# An antibody Fv against a VbhA domain protein

The target is an antitoxin VbhA domain-containing protein from Cyanobacteriota.

Target sequence: MSGKDVRESSQNANSQDAAELEKLKARVDRAIVDARLSREERDDIMRRIYADGRVSVEECEVLRLLQNKIWEGEIQID

Starting Fv, with heavy (H:) and light (L:) chains each numbered sequentially: VH: QVQLQQPGAELVQPGTSVRLSCKASGYTFTEFLMHWVKQRPGQGLEWIGEIVPLSGITNYNEKFKTKATLTVDKSSSTAYMQLSSLTSEDSAVYYCTRPRSGTRALEYWGQGTLVTVSA VL: DIQMTQSPASLSASVGETVTITCRASGNINKKLAWYQQKQGKSPQLLVYNADNLDDGVPSRFSGSESGTQYSLKINSLQPEDFGSYYCQHYYDLVFTFGSGTKLELK

Predicted structure:
Amino acid sequence: MSGKDVRESSQNANSQDAAELEKLKARVDRAIVDARLSREERDDIMRRIYADGRVSVEECEVLRLLQNKIWEGEIQID
Amino acid sequence: QVQLQQPGAELVQPGTSVRLSCKASGYTFTEFLMHWVKQRPGQGLEWIGEIVPLSGITNYNEKFKTKATLTVDKSSSTAYMQLSSLTSEDSAVYYCTRPRSGTRALEYWGQGTLVTVSA
Amino acid sequence: DIQMTQSPASLSASVGETVTITCRASGNINKKLAWYQQKQGKSPQLLVYNADNLDDGVPSRFSGSESGTQYSLKINSLQPEDFGSYYCQHYYDLVFTFGSGTKLELK
Repeated sequence: MSGKDVRESSQNANSQDAAELEKLKARVDRAIVDARLSREERDDIMRRIYADGRVSVEECEVLRLLQNKIWEGEIQID
Repeated sequence: QVQLQQPGAELVQPGTSVRLSCKASGYTFTEFLMHWVKQRPGQGLEWIGEIVPLSGITNYNEKFKTKATLTVDKSSSTAYMQLSSLTSEDSAVYYCTRPRSGTRALEYWGQGTLVTVSA
Repeated sequence: DIQMTQSPASLSASVGETVTITCRASGNINKKLAWYQQKQGKSPQLLVYNADNLDDGVPSRFSGSESGTQYSLKINSLQPEDFGSYYCQHYYDLVFTFGSGTKLELK
């Protein structure tokens, strides 16, 4: 029975992912404080989230937060 | 293993819409981006867009932004692409495809759906 | 958008020959480039990712390399199963761009 013996390798990479997630959160938090974000920086945030072909639950929350703030007009894209 | 199942063909009339399906198995559907790619007969590959299955967030090639609409049904692990206002230019094979883990290079491909828009 | 210029458009070669296919990116793509093989009537198959990493199961006669914004796929000692179409593709930006393709035909 081998299906349950496979270690969750995505969890083993979590220290690298956690550091990148914290940087992404900080960039979004700064954009909320500034109420503005350049198109280039928005695209860079999205590019980093998409870079490994996966979007984690935590990254999805970052995307959702950013998208909602832009949609509501609380962050202006310039 | 990872499989992306697509219907083999769709025959449709101009001016109508069609919804193409891509049923995923062998992995956690909500974990990976899903992409769509167009190939006209005897021609190259064009990227249409991608969707985040967990949230439904999409990113489109500007060329296709008004032509294609990407959605998912998480409960059935199925991605969909609707093509609207069909013309003969839309006759092509359409692939769904998933990235390799760790990169956005496209490792897993469906067999493609041949869409034929009858004159 | 970053464009990929792929050359040649077609190439005729014999079994046993070595060929090189090239893609030039219009801007920096930081090695975020893949090579695909597509045989007639089949889905594309990934050969190389991140410019020079072979996908699992890809024969070692395939290799990828880069110099600046020019990316190359080299096929040593062609085998009959290698004939088909080849595409490069970058994934550096949010928008993916494929090269126009190279049809590799048996001479």

All structures and changes in binding described here are a computational model's predictions, not experimental observations.

## The heavy-chain loops around target Tyr50 to Cys60

Q: What happens when the starting design takes H:p.Phe32Tyr, H:p.Leu33Phe and H:p.Arg104Gly?

A: The mutant is far less likely to bind, by the model, and cannot be placed reliably. Originally, H:Phe32 rests on target Arg54, H:Leu33 on target Tyr50, Gly53 and Val55, and H:Arg104 on target Tyr50 and Ala51. Crowding from the larger side chains or loss of the arginine could be responsible.

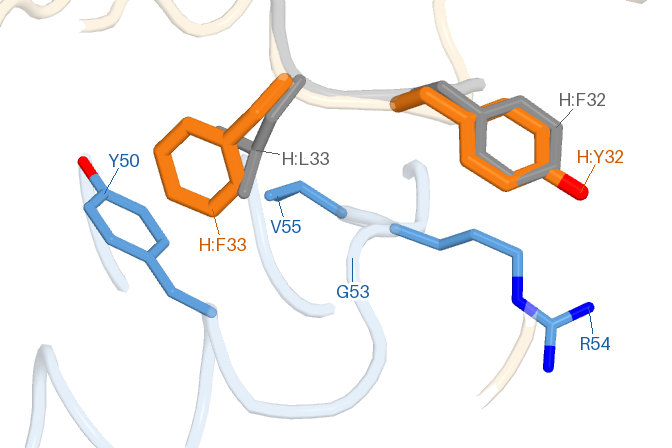
H:p.Leu33Phe and H:p.Phe32Tyr on the earlier pose near target Tyr50, Gly53, Arg54 and Val55, with old side chains gray, new ones orange and target residues blue. Throughout, dashed lines are the polar contacts of just the one model drawn; the text follows the consensus of the predictions, so the two can differ.

Q: How do H:p.Leu54Met, H:p.Ser55Asp and H:p.Arg104His fare?

A: The model finds binding far less likely and settles on no dependable arrangement. In the starting design, H:Leu54 lies against target Val57 and Cys60, while H:Ser55 grazes target Cys60 and Arg64. Aspartate may be costly to bury there, and histidine may not reproduce the packing of H:Arg104.

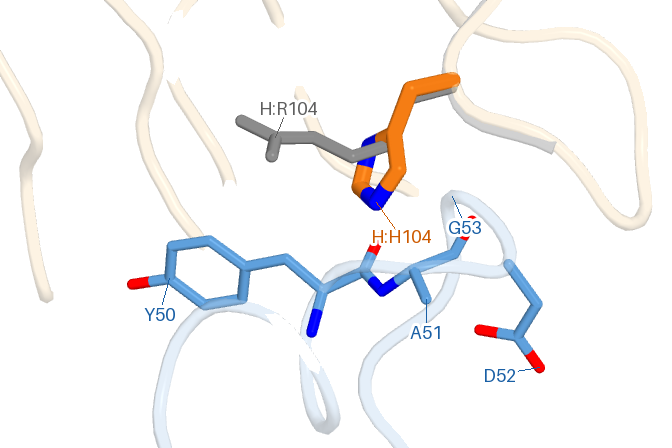
H:p.Arg104His on the earlier pose, beside target Tyr50 to Gly53.

Q: What does H:p.Arg104Lys do alone?

A: It makes binding far less likely, by the model, and leaves the pose uncertain. Lysine keeps the positive charge, so charge alone seems insufficient here. Arginine's flat guanidinium group may lie against target Tyr50 better than lysine's compact tip can.

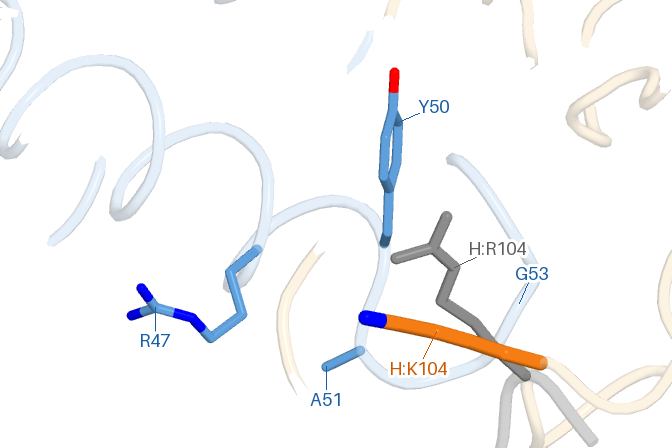
H:p.Arg104Lys with target Arg47, Tyr50, Ala51 and Gly53.

## The rim at target Arg47 and Asp52

Q: What comes of H:p.Ser101Gly, L:p.Asn30Lys and L:p.Tyr92Ala?

A: This mutant is more likely to bind, by the model, and becomes the incumbent, the design on which further mutations are made. H:Gly101 only brushes target Asp52 and Arg54, as serine did, and L:30 has no lasting contact either way. The hydrogen bond from the L:92 backbone to target Arg47 disappears. So do H:Ile57's packing on target Gln67 and H:Thr103's backbone bonds to target Asp52 and Gly53. The contacts do not explain the gain.

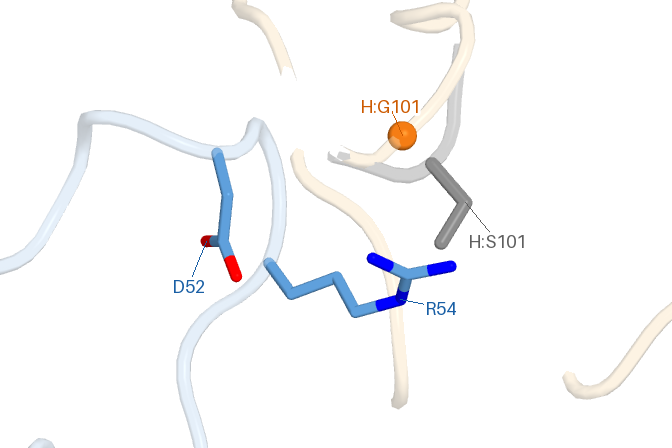
H:p.Ser101Gly beside target Asp52 and Arg54.

## The helical surfaces at target Cys60 to Gln67 and Asp43 to Tyr50

Q: What is the effect of H:p.Ser55Ile?

A: Binding becomes far more likely, by the model, and this mutant is the new incumbent. Where serine hardly reached target Cys60 and Arg64, isoleucine packs against them and target Leu63. Its branched hydrocarbon probably covers a nonpolar patch that the small, polar serine left open. H:Ile57 also regains target Gln67, and H:Thr103 its backbone bond to target Asp52.

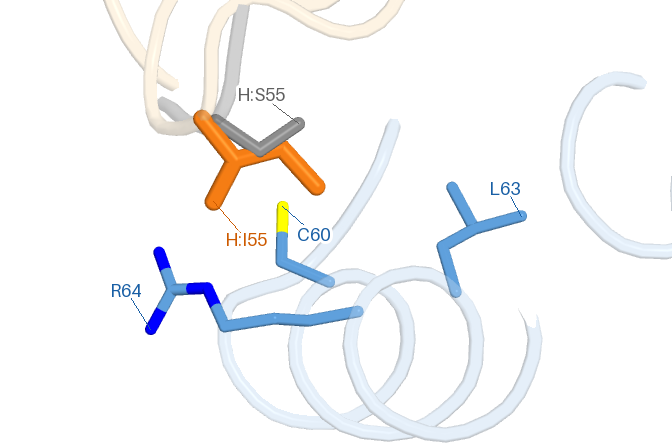
H:p.Ser55Ile near target Cys60, Leu63 and Arg64, with the earlier binder laid onto the mutant's pose.

Q: Where do H:p.Tyr27Asn, H:p.Leu54Arg and L:p.Leu94Trp lead?

A: The model rates this mutant less likely to bind than the incumbent. L:Leu94 spans target Asp43, Met46, Arg47 and Tyr50, whereas tryptophan keeps only Met46 and Tyr50, suggesting that its rigid ring fits less well. H:Arg54 retains leucine's contacts and adds a hydrogen bond to the backbone of target Val55. H:27 makes no steady contact before or after.

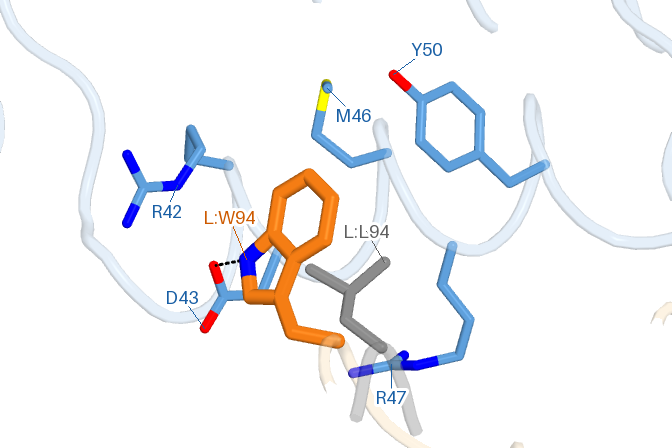
L:p.Leu94Trp among target Arg42, Asp43, Met46, Arg47 and Tyr50.

Q: What about H:p.Thr30Ala, H:p.Ile57Phe and H:p.Thr103Gln?

A: By the model, binding is far less likely. H:Gln103 loses the backbone bond to target Asp52, while H:30 still only skims target Val55. H:Phe57 keeps target Leu63 and Gln67 and adds Arg64, and L:Asp93 gains a salt bridge to target Arg47. The lost bond may matter, but these mixed changes hardly explain so large a drop.

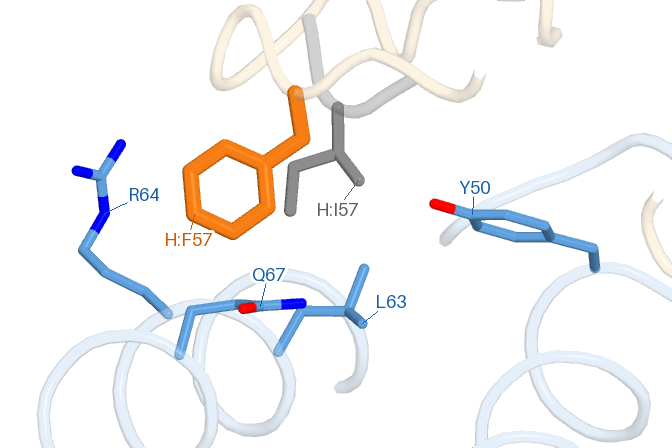
H:p.Ile57Phe with target Tyr50, Leu63, Arg64 and Gln67.

Q: How does L:p.Asp93Asn compare with the incumbent?

A: It is about as likely to bind, by the model, and is not kept. Aspartate and asparagine each make only glancing contact with target Arg47, so the negative charge appears to contribute little in this design.

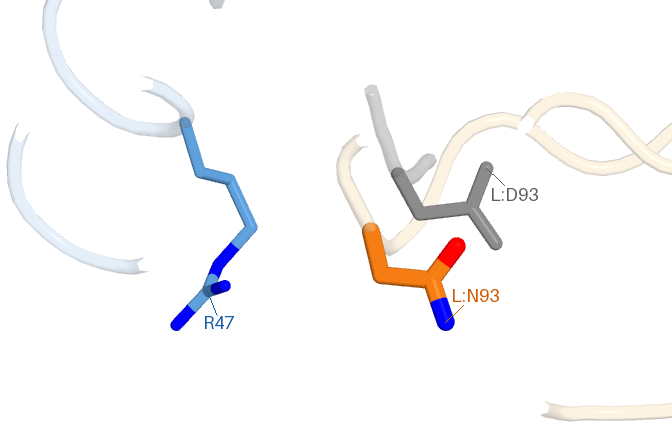
L:p.Asp93Asn beside target Arg47.

Q: What follows from H:p.Tyr27Arg, H:p.Ile55Val and L:p.Asp55Asn?

A: The mutant comes out less likely to bind in the model. H:Val55, a carbon shorter than isoleucine, holds target Cys60 and Arg64 but loses Leu63, and the pose shifts. Neither H:27 nor L:55 steadily touches the target, so the shorter reach is a plausible cause, though indirect effects of the charge changes remain possible.

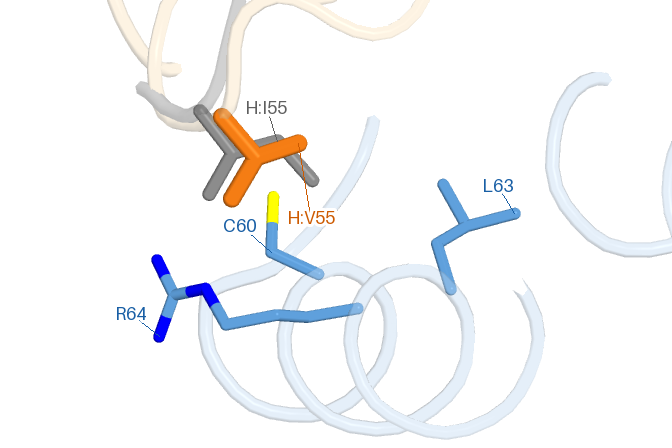
H:p.Ile55Val with target Cys60, Leu63 and Arg64.

## The loop at target Asp52 and its neighboring helices

Q: How does the incumbent respond to H:p.Ile55Met, H:p.Gly102Ile and L:p.Asp56Gln?

A: It becomes far less likely to bind, by the model, with no trustworthy pose. The mutations alter H:Ile55 on the target's Cys60 patch, H:Gly102, whose backbone bonds to target Asp52, and L:Asp56, which scarcely meets target Lys4. Flexible methionine may fill the patch less snugly, but its effect is not isolated.

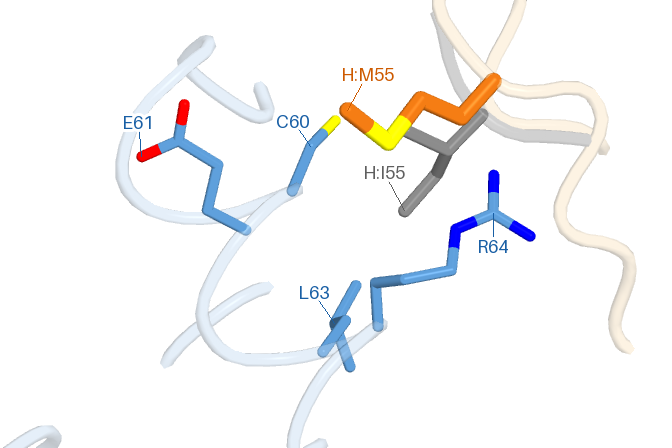
H:p.Ile55Met near target Cys60, Glu61, Leu63 and Arg64.

Q: What do H:p.Pro99Phe, H:p.Gly102Glu, H:p.Thr103Ser and L:p.Leu94Ser do together?

A: They leave the Fv far less likely to bind, according to the model, which cannot place it with confidence. In the incumbent, H:Pro99 sits on target Gly53, and the H:102 and H:103 backbones bond to target Asp52. Phenylalanine might crowd this loop, glutamate might repel the aspartate, and serine at L:94 offers little of leucine's nonpolar surface.

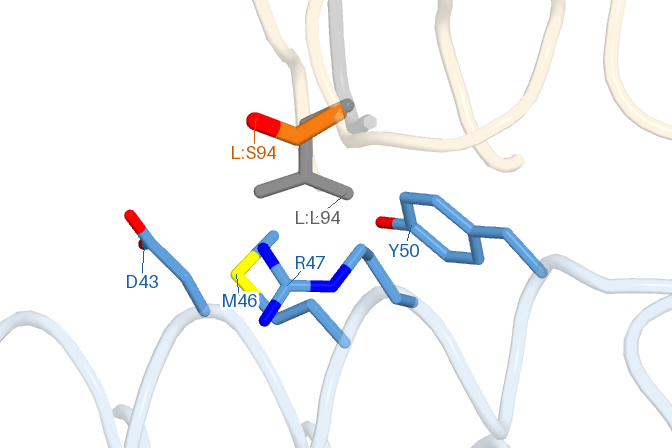
L:p.Leu94Ser on the earlier pose, with target Asp43, Met46, Arg47 and Tyr50.

Q: And H:p.Glu50Gln, H:p.Gly102Leu, H:p.Arg104Thr and L:p.Asp93Gly?

A: The model judges binding less likely. H:Gln50 loosens glutamate's contact with target Tyr50, and H:Thr104 leaves that ring to pack on target Ala51 and Asp52. H:Leu102 preserves the backbone bond to target Asp52, and L:93 stays marginal at target Arg47. Poorer coverage of the tyrosine may explain the decline, although a defined pose survives here without H:Arg104.

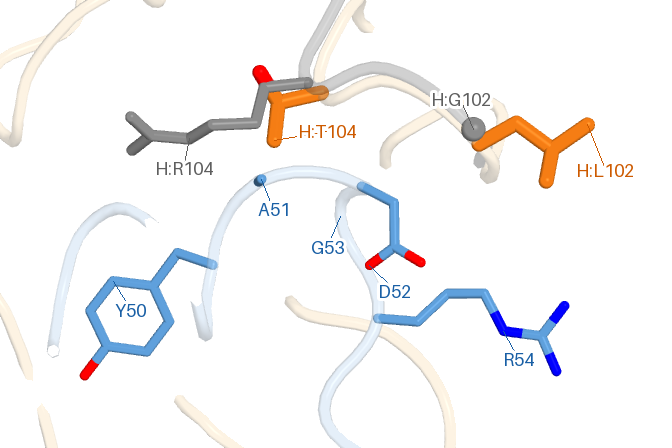
H:p.Arg104Thr and H:p.Gly102Leu along target Tyr50 to Arg54.

Q: What results from H:p.Leu54Ala, H:p.Ile55Leu, H:p.Pro99Gly and L:p.Leu94Tyr?

A: Binding is far less likely, by the model, and no convincing complex emerges. Every replaced residue packs on the target in the incumbent. Alanine could leave a gap at target Val57, glycine could loosen the loop facing target Gly53, and the other mutations change the shapes meeting the helices. Their shares cannot be separated.

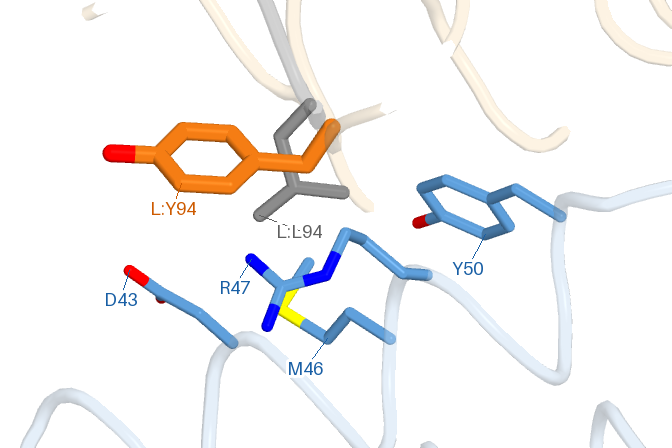
L:p.Leu94Tyr on the earlier pose, near target Asp43, Met46, Arg47 and Tyr50.

Q: How does a mutant with H:p.Ile55Thr, H:p.Pro99Ser, L:p.Asp56Ser and L:p.Leu94Tyr do?

A: In the model it is far less likely to bind, and its placement is unresolved. Hydroxyl-bearing side chains replace the nonpolar ones at target Leu63, Gly53 and Met46, which may make those surfaces harder to bury. L:Asp56 has only a faint contact with target Lys4 to lose.

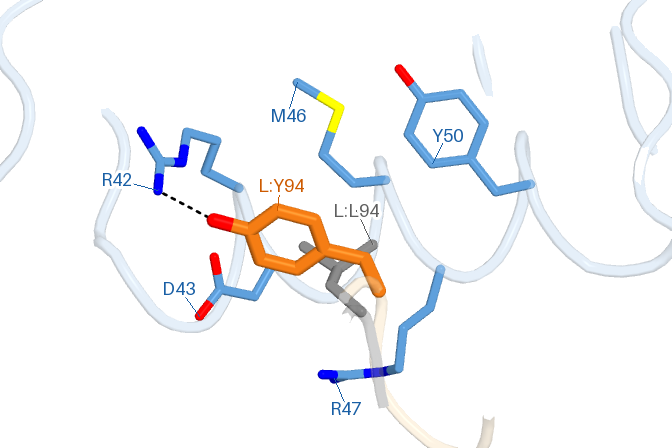
L:p.Leu94Tyr with target Arg42, Asp43, Met46, Arg47 and Tyr50.

## The surface around target Ala51 to Cys60

Q: What happens with H:p.Leu54Arg, L:p.Lys32Asn, L:p.Asp93Asn and L:p.Phe96Ile?

A: The model makes this mutant more likely to bind, and all four mutations pass into the new incumbent. H:Arg54 covers target Val57 and Cys60 as leucine did, presumably with its hydrocarbon stem. L:93 still grazes target Arg47, and L:32 and L:96 remain without stable contacts. Elsewhere, H:Arg104 exchanges packing on target Ala51 for a backbone hydrogen bond to it. No single mutation can be credited.

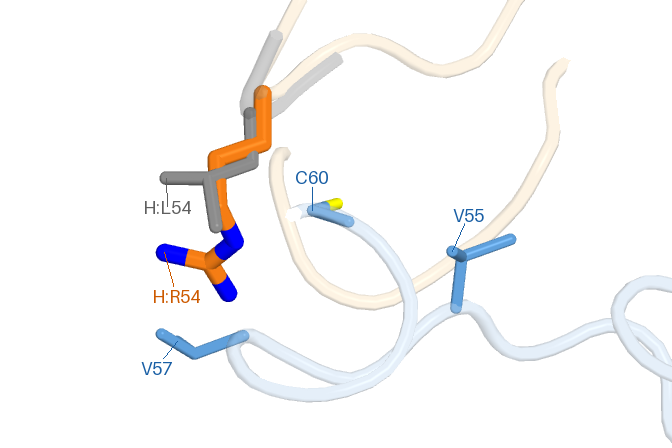
H:p.Leu54Arg beside target Val55, Val57 and Cys60.

Q: What does H:p.Gly102Gln do?

A: The modelled likelihood of binding is essentially unchanged, so glycine stays. Either residue bonds to target Asp52 through the backbone, which may be why a side chain is tolerated without benefit.

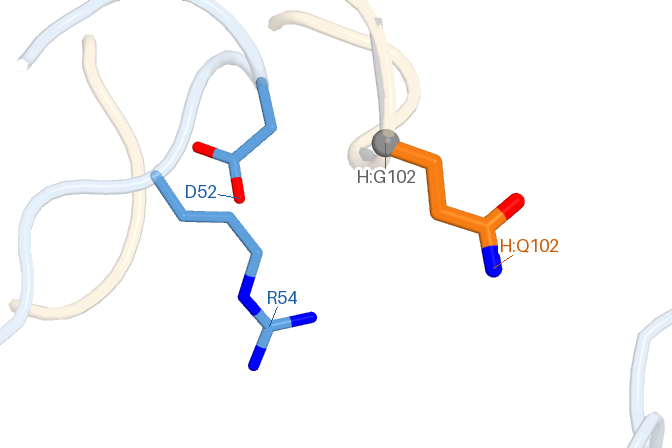
H:p.Gly102Gln near target Asp52 and Arg54.

Q: How do H:p.Val52Phe, H:p.Ile55Ala and L:p.Leu94Ile turn out?

A: The mutant is far less likely to bind, by the model. H:Phe52 trades target Tyr50 for Cys60, H:Ala55 hardly reaches the helix, and L:Ile94 loses target Asp43 and Tyr50. H:Arg54 gains hydrogen bonds to target Val55 and Arg64 but leaves Val57. H:Leu33 loses target Val55, H:Arg104 loses its bond to target Ala51, and H:Lys74 nears the like-charged target Arg64. The new bonds apparently cannot offset such widespread disruption.

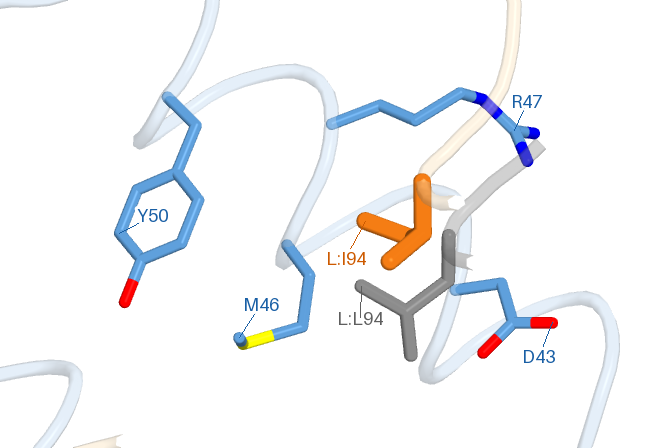
L:p.Leu94Ile among target Asp43, Met46, Arg47 and Tyr50.

Q: What comes of H:p.Phe32Leu, H:p.Pro99Thr, H:p.Gly101His and H:p.Thr103Ala?

A: By the model, this mutant is less likely to bind. H:Leu32 still meets target Arg54, H:His101 remains peripheral, and H:Ala103 keeps the backbone bond to target Asp52. H:Thr99 and H:Arg54 even add hydrogen bonds to the backbones of target Gly53 and Val55, respectively. The contacts leave the decline unexplained, though replacing proline and glycine may change the loop's preferred shape.

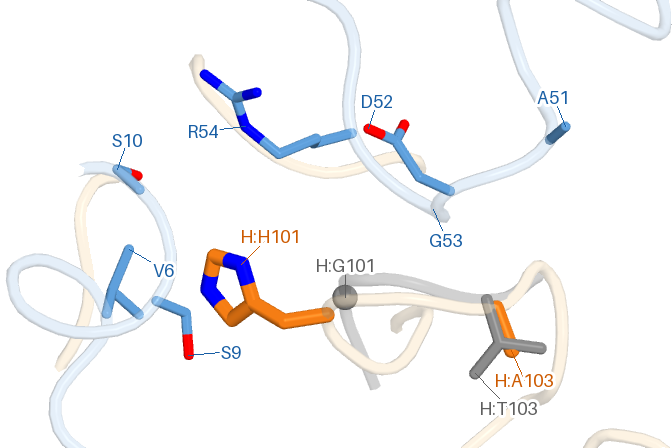
H:p.Thr103Ala and H:p.Gly101His near target Ala51 to Arg54, with the earlier binder laid onto the mutant's pose.

## The whole interface

The best design carries H:p.Leu54Arg, H:p.Ser55Ile, H:p.Ser101Gly, L:p.Asn30Lys, L:p.Lys32Asn, L:p.Tyr92Ala, L:p.Asp93Asn and L:p.Phe96Ile. By the model, it is far more likely to bind than the starting Fv, and its interface is confidently predicted.

Its sequence: VH: QVQLQQPGAELVQPGTSVRLSCKASGYTFTEFLMHWVKQRPGQGLEWIGEIVPRIGITNYNEKFKTKATLTVDKSSSTAYMQLSSLTSEDSAVYYCTRPRGGTRALEYWGQGTLVTVSA VL: DIQMTQSPASLSASVGETVTITCRASGNIKKNLAWYQQKQGKSPQLLVYNADNLDDGVPSRFSGSESGTQYSLKINSLQPEDFGSYYCQHYANLVITFGSGTKLELK

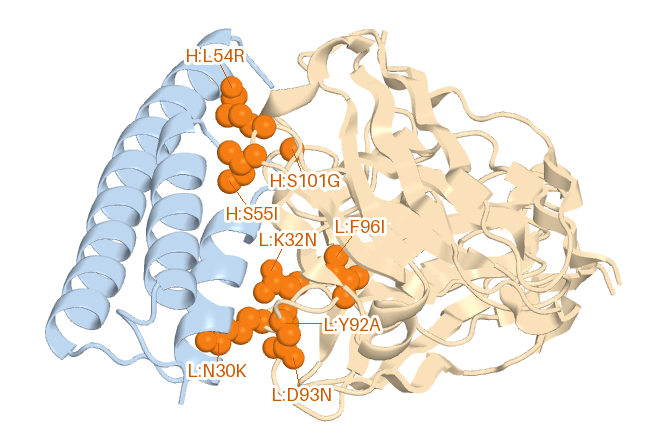
The final complex, with the target pale blue, the binder pale orange and side chains that differ from the start as orange spheres.

The predictions favor a binder that covers the target's Cys60, Leu63 and Arg64 patch with a branched, nonpolar side chain. Isoleucine at H:55 gives the only gain traced to a single mutation, and it is flanked by H:Ile57 and by leucine or arginine at H:54. They also favor surrounding target Tyr50 with H:Leu33, H:Glu50, H:Val52, L:Leu94 and H:Arg104, for which lysine is no substitute.

Along the target's Asp52 to Val55 loop, the favored design makes backbone hydrogen bonds from H:31, H:33, H:102 and H:103. H:Pro99 rests on target Gly53, while H:Phe32 packs on target Arg54 and H:Glu31, never varied, forms a salt bridge with it.

The predictions argue against shrinking H:Ile55 or making it polar, enlarging H:Leu33 or H:Val52 to phenylalanine, and replacing H:Pro99 or L:Leu94, though most of that evidence comes from combined mutations. Overall, they favor preserving close packing over adding hydrogen bonds or salt bridges.